Shaping a nanobody against ribosomal protein bL17

A beta-sheet surface that mixes aliphatic side chains with lysines and arginines poses a double problem: a binder must cover the greasy patches while leaving nearby charges paired or in water. Our target, large ribosomal subunit protein bL17 from Borreliella burgdorferi, presents such a surface. All structures and binding outcomes here are computed predictions, not measurements.

Target sequence: MKTKLGFNRLSRKSSHRRALLKNMVISFFKHEKISSTKTKLFEVKRFAERLITRAKVDTVHNRRELSKFIHDKHILNKLFTKISPVFRQRSGGYTRMIKLGKRYGDAAEMAILELVEKPLKVE

Starting nanobody: EVQLVESGGGLVQPGRSLTLSCAASGFTVGEYVMGWYRQAPGKQRELVAAIYEDIIIYADSVKGRFTISRDNAKNSIYLQMNSLRPEDTALYYCAATNRGRPNQWYWGQGTQVTVSS

Folding the sequences together gives this model.
Amino acid sequence: MKTKLGFNRLSRKSSHRRALLKNMVISFFKHEKISSTKTKLFEVKRFAERLITRAKVDTVHNRRELSKFIHDKHILNKLFTKISPVFRQRSGGYTRMIKLGKRYGDAAEMAILELVEKPLKVE
Amino acid sequence: EVQLVESGGGLVQPGRSLTLSCAASGFTVGEYVMGWYRQAPGKQRELVAAIYEDIIIYADSVKGRFTISRDNAKNSIYLQMNSLRPEDTALYYCAATNRGRPNQWYWGQGTQVTVSS
């Protein structure tokens, strides 16, 4: 039985679901794309875009706030210095979802989530 | 004009192998999400495998038996199908979507794979 309220629920345990989401978001920022079920990726999309928006302003306060979700300091730094800067001219829509359709036998729709722009690179 | 042409289907015995090929024209396969889909009689079309840059996805039922690959020089993708089973019998389609327009899909005509003794 799913509990409701505000998010797609992928399991009955909220802390397990939150840990999964956190790891998926870290992997998404690390690899700049991720594949999973569409339901899980809608949650990743929402969270990742909120983090991208917050990381546009690089302050000690914002780094502390986001470190609650991104424990990897290298990925946190990538978010602030490489990912969010390419989106400063945008007020949303930082990611795109590519829907791949259903897998055989389980009806779950698969998708790929990716950043719409490439992060900054060292010249 | 975007075109996808599948080949390599046929009739094989259970446990044997086939390789499907999909030659693409009108776009560069490395820039698109490419995939193999299949449709058995009376069933919905379903994802078998997809490839996009360094991401590869398989349906659970084919993991370990099927391998998708891409050859950018030949502008083609392939599906190596090993240990074929009767439930793999289907019309197999090559498909592609542009990264800029992910809701627009292009499809080939399909190639039939039949696994029967």
């Amino acid at each position: 039985m799913k509990t409701k309220l505000g998010f797609n629920r992928l399991s009955r345990k909220s802390s397990h679901r939150r840990a999964l989401l956190k790891n998926m978001v870290i992997s998404f920022f690390k690899h700049e794309k991720i594949s999973s079920t569409k339901t899980k990726l809608f949650e990743v999309k929402r969270f990742a875009e909120r983090l991208i928006t917050r990381a546009k302003v690089d302050t000690v306060h914002n780094r502390r706030e986001l470190s609650k979700f991104i424990h990897d300091k290298h990925i946190l730094n990538k978010l602030f210095t490489k990912i969010s800067p390419v989106f400063r001219q945008r007020s949303g829509g930082y990611t795109r979802m590519i829907k791949l359709g259903k897998r055989y036998g389980d009806a779950a729709e698969m998708a790929i989530l990716e950043l719409v722009e490439k992060p900054l690179k060292v010249e | 004009e975007v075109q996808l042409v599948e080949s390599g289907g046929g009739l094989v015995q259970p446990g044997r192998s086939l390789t499907l090929s999909c030659a693409a024209s009108g776009f560069t396969v490395g820039e698109y999400v490419m995939g193999w889909y299949r449709q058995a009689p009376g069933k919905q079309r379903e994802l078998v495998a997809a490839i996009y840059e360094d991401i590869i996805i398989y349906a659970d039922s084919v993991k370990g038996r099927f391998t998708i690959s891409r050859d950018n020089a030949k502008n083609s993708i392939y599906l190596q199908m090993n240990s074929l089973r009767p439930e793999d019998t289907a019309l197999y389609y090559c498909a592609a979507t542009n990264r800029g327009r992910p809701n627009q899909w292009y499809w080939g005509q399909g190639t039939q794979v039949t696994v029967s003794s």

Residues are numbered sequentially along each chain, not by an antibody scheme, and every edit is to the binder.

The starting design is our first lead. Its CDR2 residues Tyr52, Ile55 and Ile57 gather around target Ile112, while Glu53 and Asp54 pair with target Lys33. Binder Tyr37, Leu47 and Trp105 cover target Leu100, and the framework reaches the loop carrying target Tyr104.

The first mutant, Ile55Thr in CDR2, is predicted to impair binding. Isoleucine rests against target Lys33, Ile34 and Ile112, whereas threonine reaches only Lys33. The smaller, more polar side chain probably covers the two isoleucines poorly, and Ile55 stays.

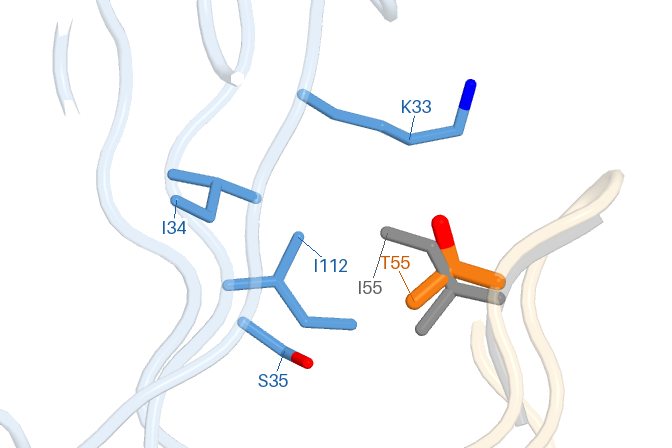
Ile55Thr beside target Lys33, Ile34 and Ile112, with the old side chain gray, the new one orange and target residues blue. In every panel, a dashed line is a polar contact in that particular model; the text goes by what most predictions agree on, which may be fewer bonds.

Tyr52Arg, also in CDR2, is predicted to be neutral. Tyrosine lies against target Lys33, Ile112 and Glu114, and hydrogen-bonds to the glutamate. Arginine leaves Lys33 but keeps Ile112 and forms a salt bridge with Glu114, which may offset the loss of the ring. The current lead is unchanged.

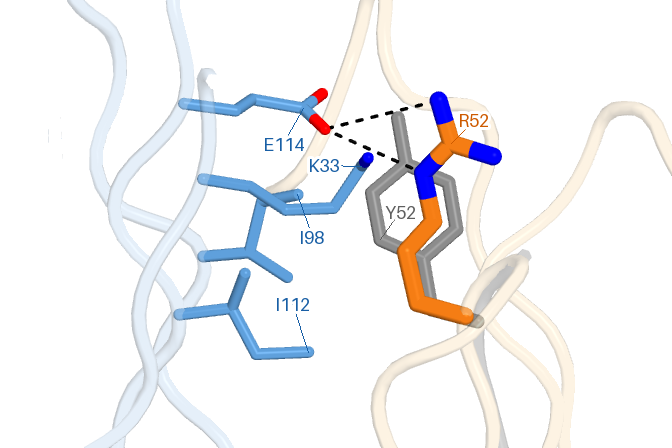
Tyr52Arg with target Lys33, Ile112 and Glu114.

With Tyr52Asn, the modelled interaction gets weaker. Asparagine touches target Ile112 alone, and binder Ile55 loses its contact with that residue. The latter also happens with arginine, so the likelier cause is that this short amide engages neither target Lys33 nor Glu114. Tyrosine is retained.

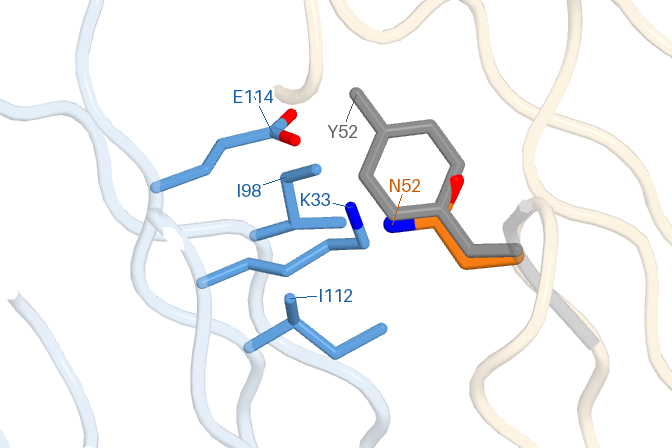
Tyr52Asn with target Lys33, Ile112 and Glu114.

Pro102Met in CDR3 leaves predicted binding about the same and is set aside. Proline sits on target Ile98, while the flexible methionine finds no lasting partner, and the backbone hydrogen bond from binder Arg99 to target Arg96 disappears. New framework contacts with target Arg103, Tyr104 and Gly105 may compensate.

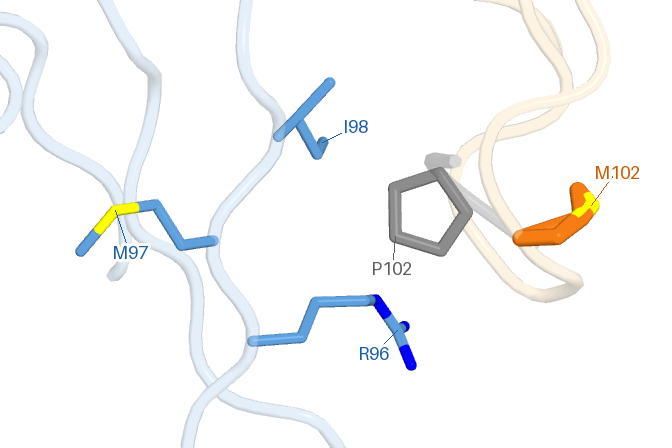
Pro102Met near target Arg96, Met97 and Ile98.

Ala59Tyr, at the end of CDR2, performs much like the current lead in silico and is not kept. Alanine only grazes target Arg103 and Tyr104, and the far larger tyrosine settles against neither. Binder Gln44 and Arg45 gain backbone hydrogen bonds to target Lys102 without evident benefit.

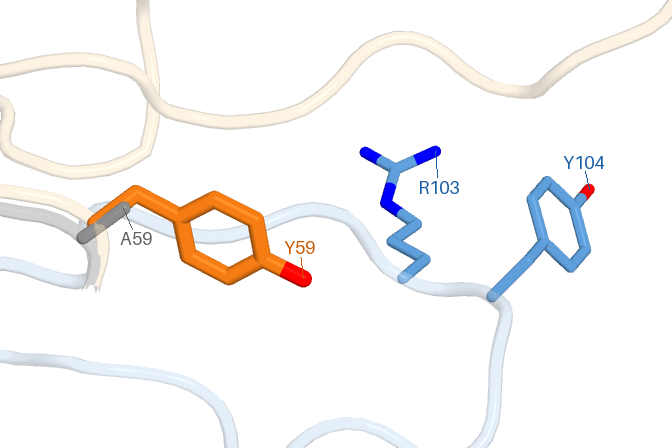
Ala59Tyr near target Arg103 and Tyr104.

The next mutant combines Ile55Leu in CDR2 with Thr97Val and Asn98Asp in CDR3, and is predicted to improve binding slightly. Leucine keeps target Ile112 and exchanges Lys33 and Ile34 for Ser35. Val97, like the threonine before it, just brushes target Ile98, and position 98 has no stable contact either way, although binder Arg99 now leans on Ile98. Leucine's different branching may suit the patch, but no edit can be credited alone. All three pass into the current lead.

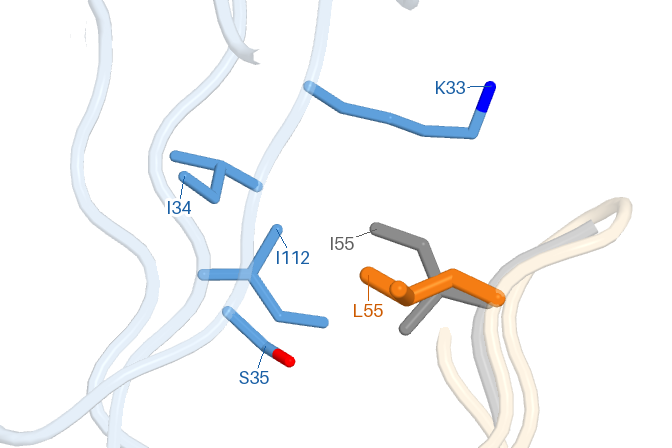
Ile55Leu among target Lys33, Ile34, Ser35 and Ile112.

For Ala50Tyr and Leu55Trp in CDR2 together with Trp105Leu in CDR3, the predicted effect is strongly negative. Where alanine hardly reaches target Leu100, Tyr50 contacts Leu100 and Ile112 and hydrogen-bonds to Ser35. However, Trp55 lies along target Lys33, Ile34 and Ser35 without reaching Ile112, binder Ile57 loses both Ser35 and Ile112, and Leu105 meets target Lys99 instead of Leu100. Two new rings may crowd CDR2 while the smaller residue at 105 gives up useful cover. The mutant is discarded.

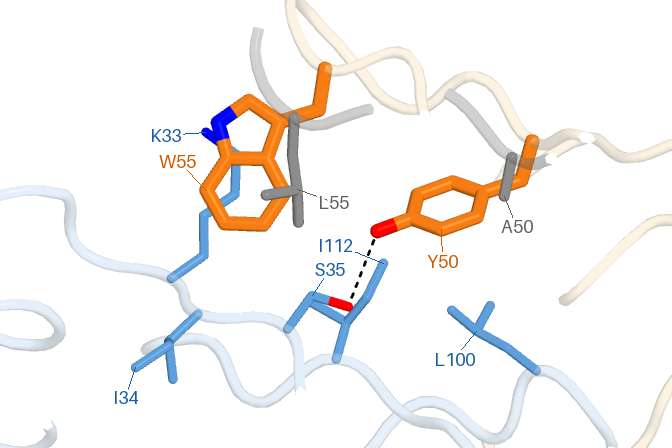
Leu55Trp and Ala50Tyr with target Lys33, Ser35, Leu100 and Ile112.

Tyr32Trp in CDR1, joined by Val97Ala and Arg101Asp in CDR3, is predicted to be neutral. Positions 32 and 101 have no persistent target contact before or after, and alanine gives up only a marginal touch on target Ile98. Even the charge reversal seems to matter little without a partner. None of these edits is carried forward.

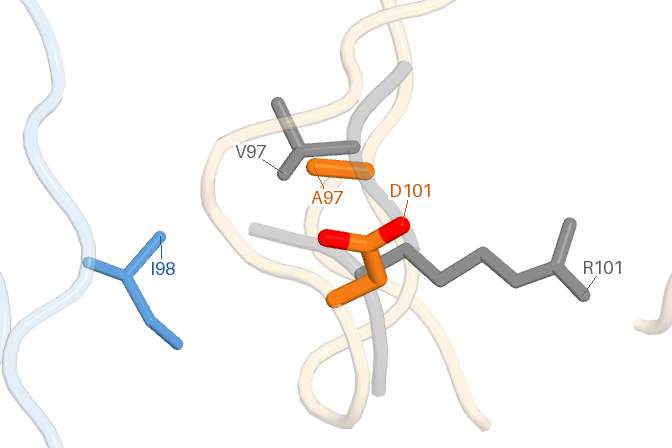
Val97Ala and Arg101Asp with target Ile98.

Combining Gly30Ser in CDR1 with Asp98Asn and Gly100Tyr in CDR3 makes little difference to the modelled interaction. Positions 30 and 98 remain unengaged. Tyr100 adds a contact with target Arg96 that glycine lacks, but although aromatic rings often pair well with arginine, no net gain follows. The current lead stands.

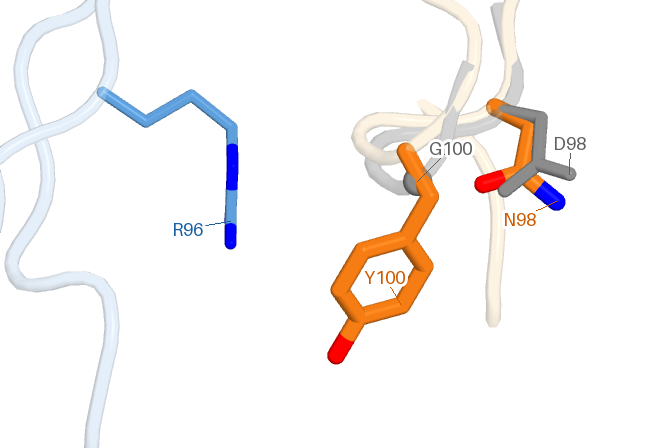
Gly100Tyr and Asp98Asn with target Arg96.

Arg99Phe in CDR3 roughly matches the current lead in silico. By now the arginine touches target Ile98, forms a salt bridge with Glu114 and makes a backbone hydrogen bond to Arg96, whose positive charge lies close to its own. Phenylalanine keeps only Ile98. Relief from repulsion may balance the lost polar bonds, and Arg99 stays.

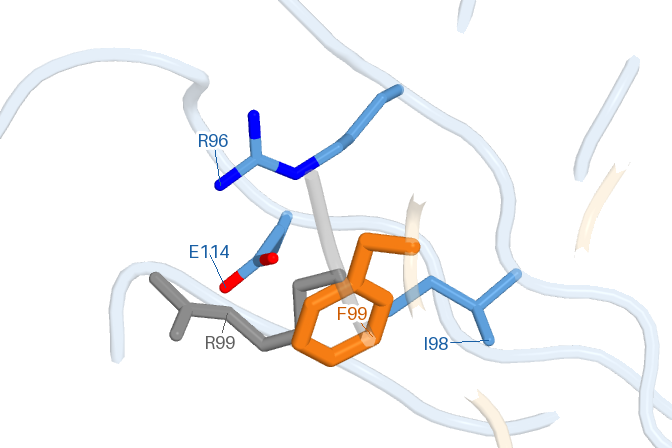
Arg99Phe with target Arg96, Ile98 and Glu114.

Asp54Tyr in CDR2 is predicted to be beneficial. The salt bridge to target Lys33 gives way to a hydrogen bond with the backbone of target His31. Elsewhere, binder Arg38, Leu47 and Ala59 gain contacts with target Tyr104, and binder Asp60 loses its salt bridge to target Arg103. The same shifts accompany the neutral Arg99Phe, so the gain probably comes from tyrosine's longer reach, with binder Glu53 still available to pair with Lys33. This mutant becomes the current lead.

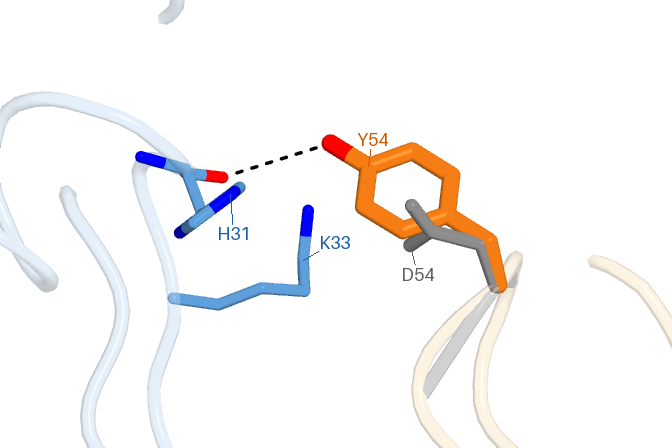
Asp54Tyr beside target His31 and Lys33.

With Tyr52Leu and the reversion Tyr54Asp in CDR2, plus Asn103Asp in CDR3, predicted binding hardly moves. Leu52 keeps target Lys33 and Ile112 but loses Glu114, Asp54 trades target His31 for the Lys33 salt bridge, and Asp103 loses a faint contact with target Lys99. The contacts do not clearly explain why removing Tyr54 is tolerated here. The current lead is kept.

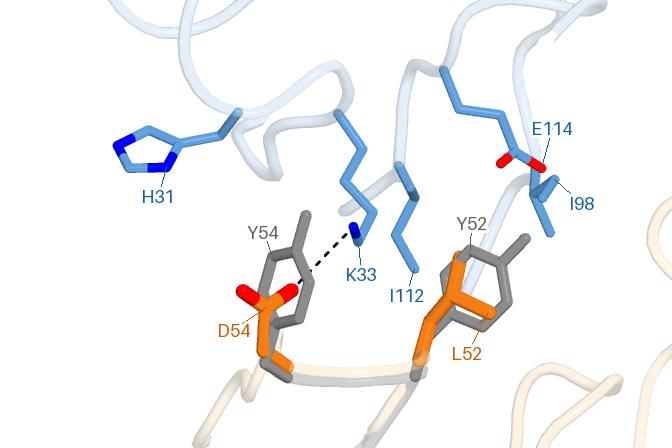
Tyr52Leu and Tyr54Asp with target His31, Lys33, Ile112 and Glu114.

A mutant carrying Tyr32Trp, Tyr52Leu and Ile57Val is predicted to be neutral and is not adopted. Trp32 again finds no partner, and Leu52 again holds target Lys33 and Ile112, suggesting that the Glu114 hydrogen bond is dispensable when this packing survives. The shorter Val57 leaves target Ser35 and Ile112 for Leu100, apparently an even exchange of nonpolar contact.

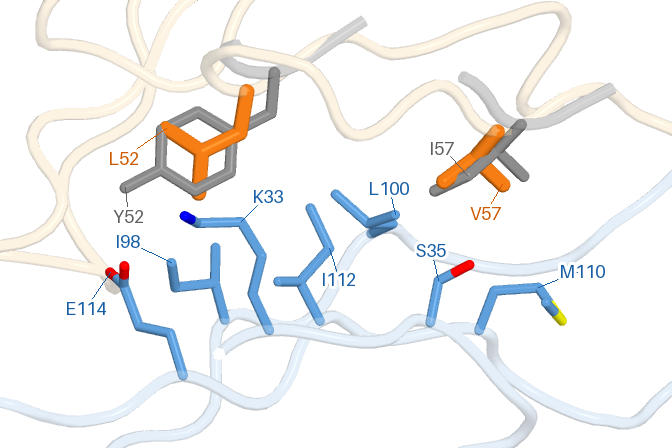
Tyr52Leu and Ile57Val with target Lys33, Ser35, Leu100 and Ile112.

Asn103Gln in CDR3 slightly outperforms the current lead in silico. Asparagine only skims target Lys99, whereas glutamine rests against it and hydrogen-bonds to its backbone. One extra methylene seems to bring the amide within range. Binder Val97 loses contact with target Ile98, but the edit is kept.

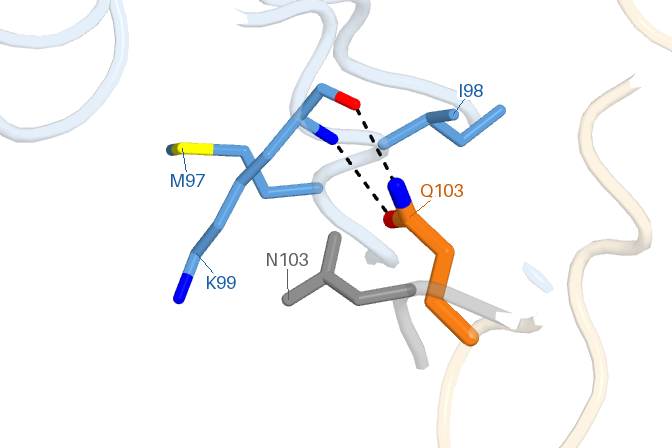
Asn103Gln beside target Met97, Ile98 and Lys99.

With Tyr52Lys, Leu55Gly and Trp105Leu, the modelled interaction gets far weaker. In the current lead, Tyr52 and Leu55 share target Ile112 and Trp105 covers target Leu100. The mutant cannot be placed reliably on the target, so its contacts are unknown. Stripping hydrophobic bulk from both patches at once is a plausible cause, and the edits are dropped.

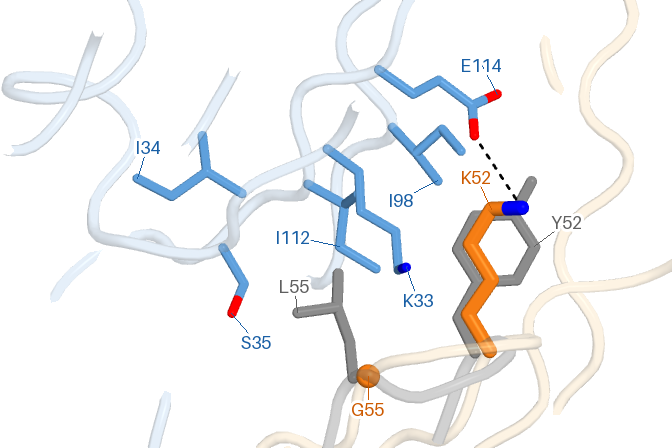
Tyr52Lys and Leu55Gly with target Lys33, Ile34, Ile112 and Glu114.

The best design overall carries Asp54Tyr, Ile55Leu, Thr97Val, Asn98Asp and Asn103Gln. It far outperforms the starting nanobody in silico, and its interface is predicted with confidence.

Final nanobody: EVQLVESGGGLVQPGRSLTLSCAASGFTVGEYVMGWYRQAPGKQRELVAAIYEYLIIYADSVKGRFTISRDNAKNSIYLQMNSLRPEDTALYYCAAVDRGRPQQWYWGQGTQVTVSS

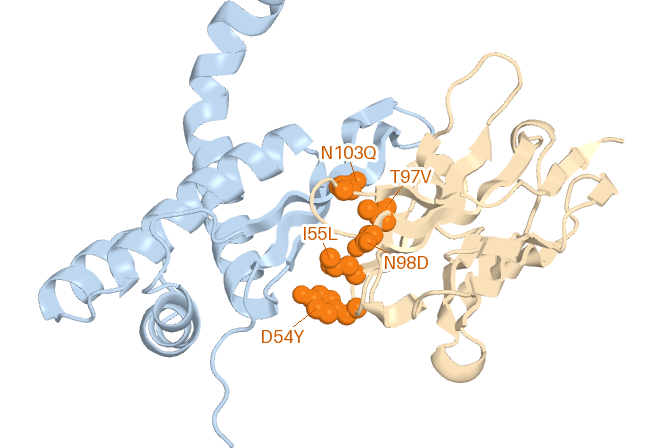
The final complex, with the target pale blue, the binder pale orange and side chains that differ from the start as orange spheres.

For this target, the predictions favor hydrophobic cover on the sheet, bordered by hydrogen bonds to the target's backbone. Around target Ile112, they favor medium aliphatic side chains at binder positions 55 and 57, and a residue at 52 that engages target Lys33 or Glu114; tyrosine does both. Around target Leu100, the best model retains binder Tyr37, Leu47 and Trp105, with the framework also holding target Tyr104. At the margins, tyrosine at 54 and glutamine at 103 reach the backbones of target His31 and Lys99, while binder Glu53 pairs with target Lys33.

The predictions disfavor short polar residues at 52 or 55, and combinations that crowd or hollow out CDR2 while shrinking Trp105, although that last edit is never tested alone. They offer little reward for larger side chains at binder positions 32, 59 and 102, where the added bulk finds nothing to hold.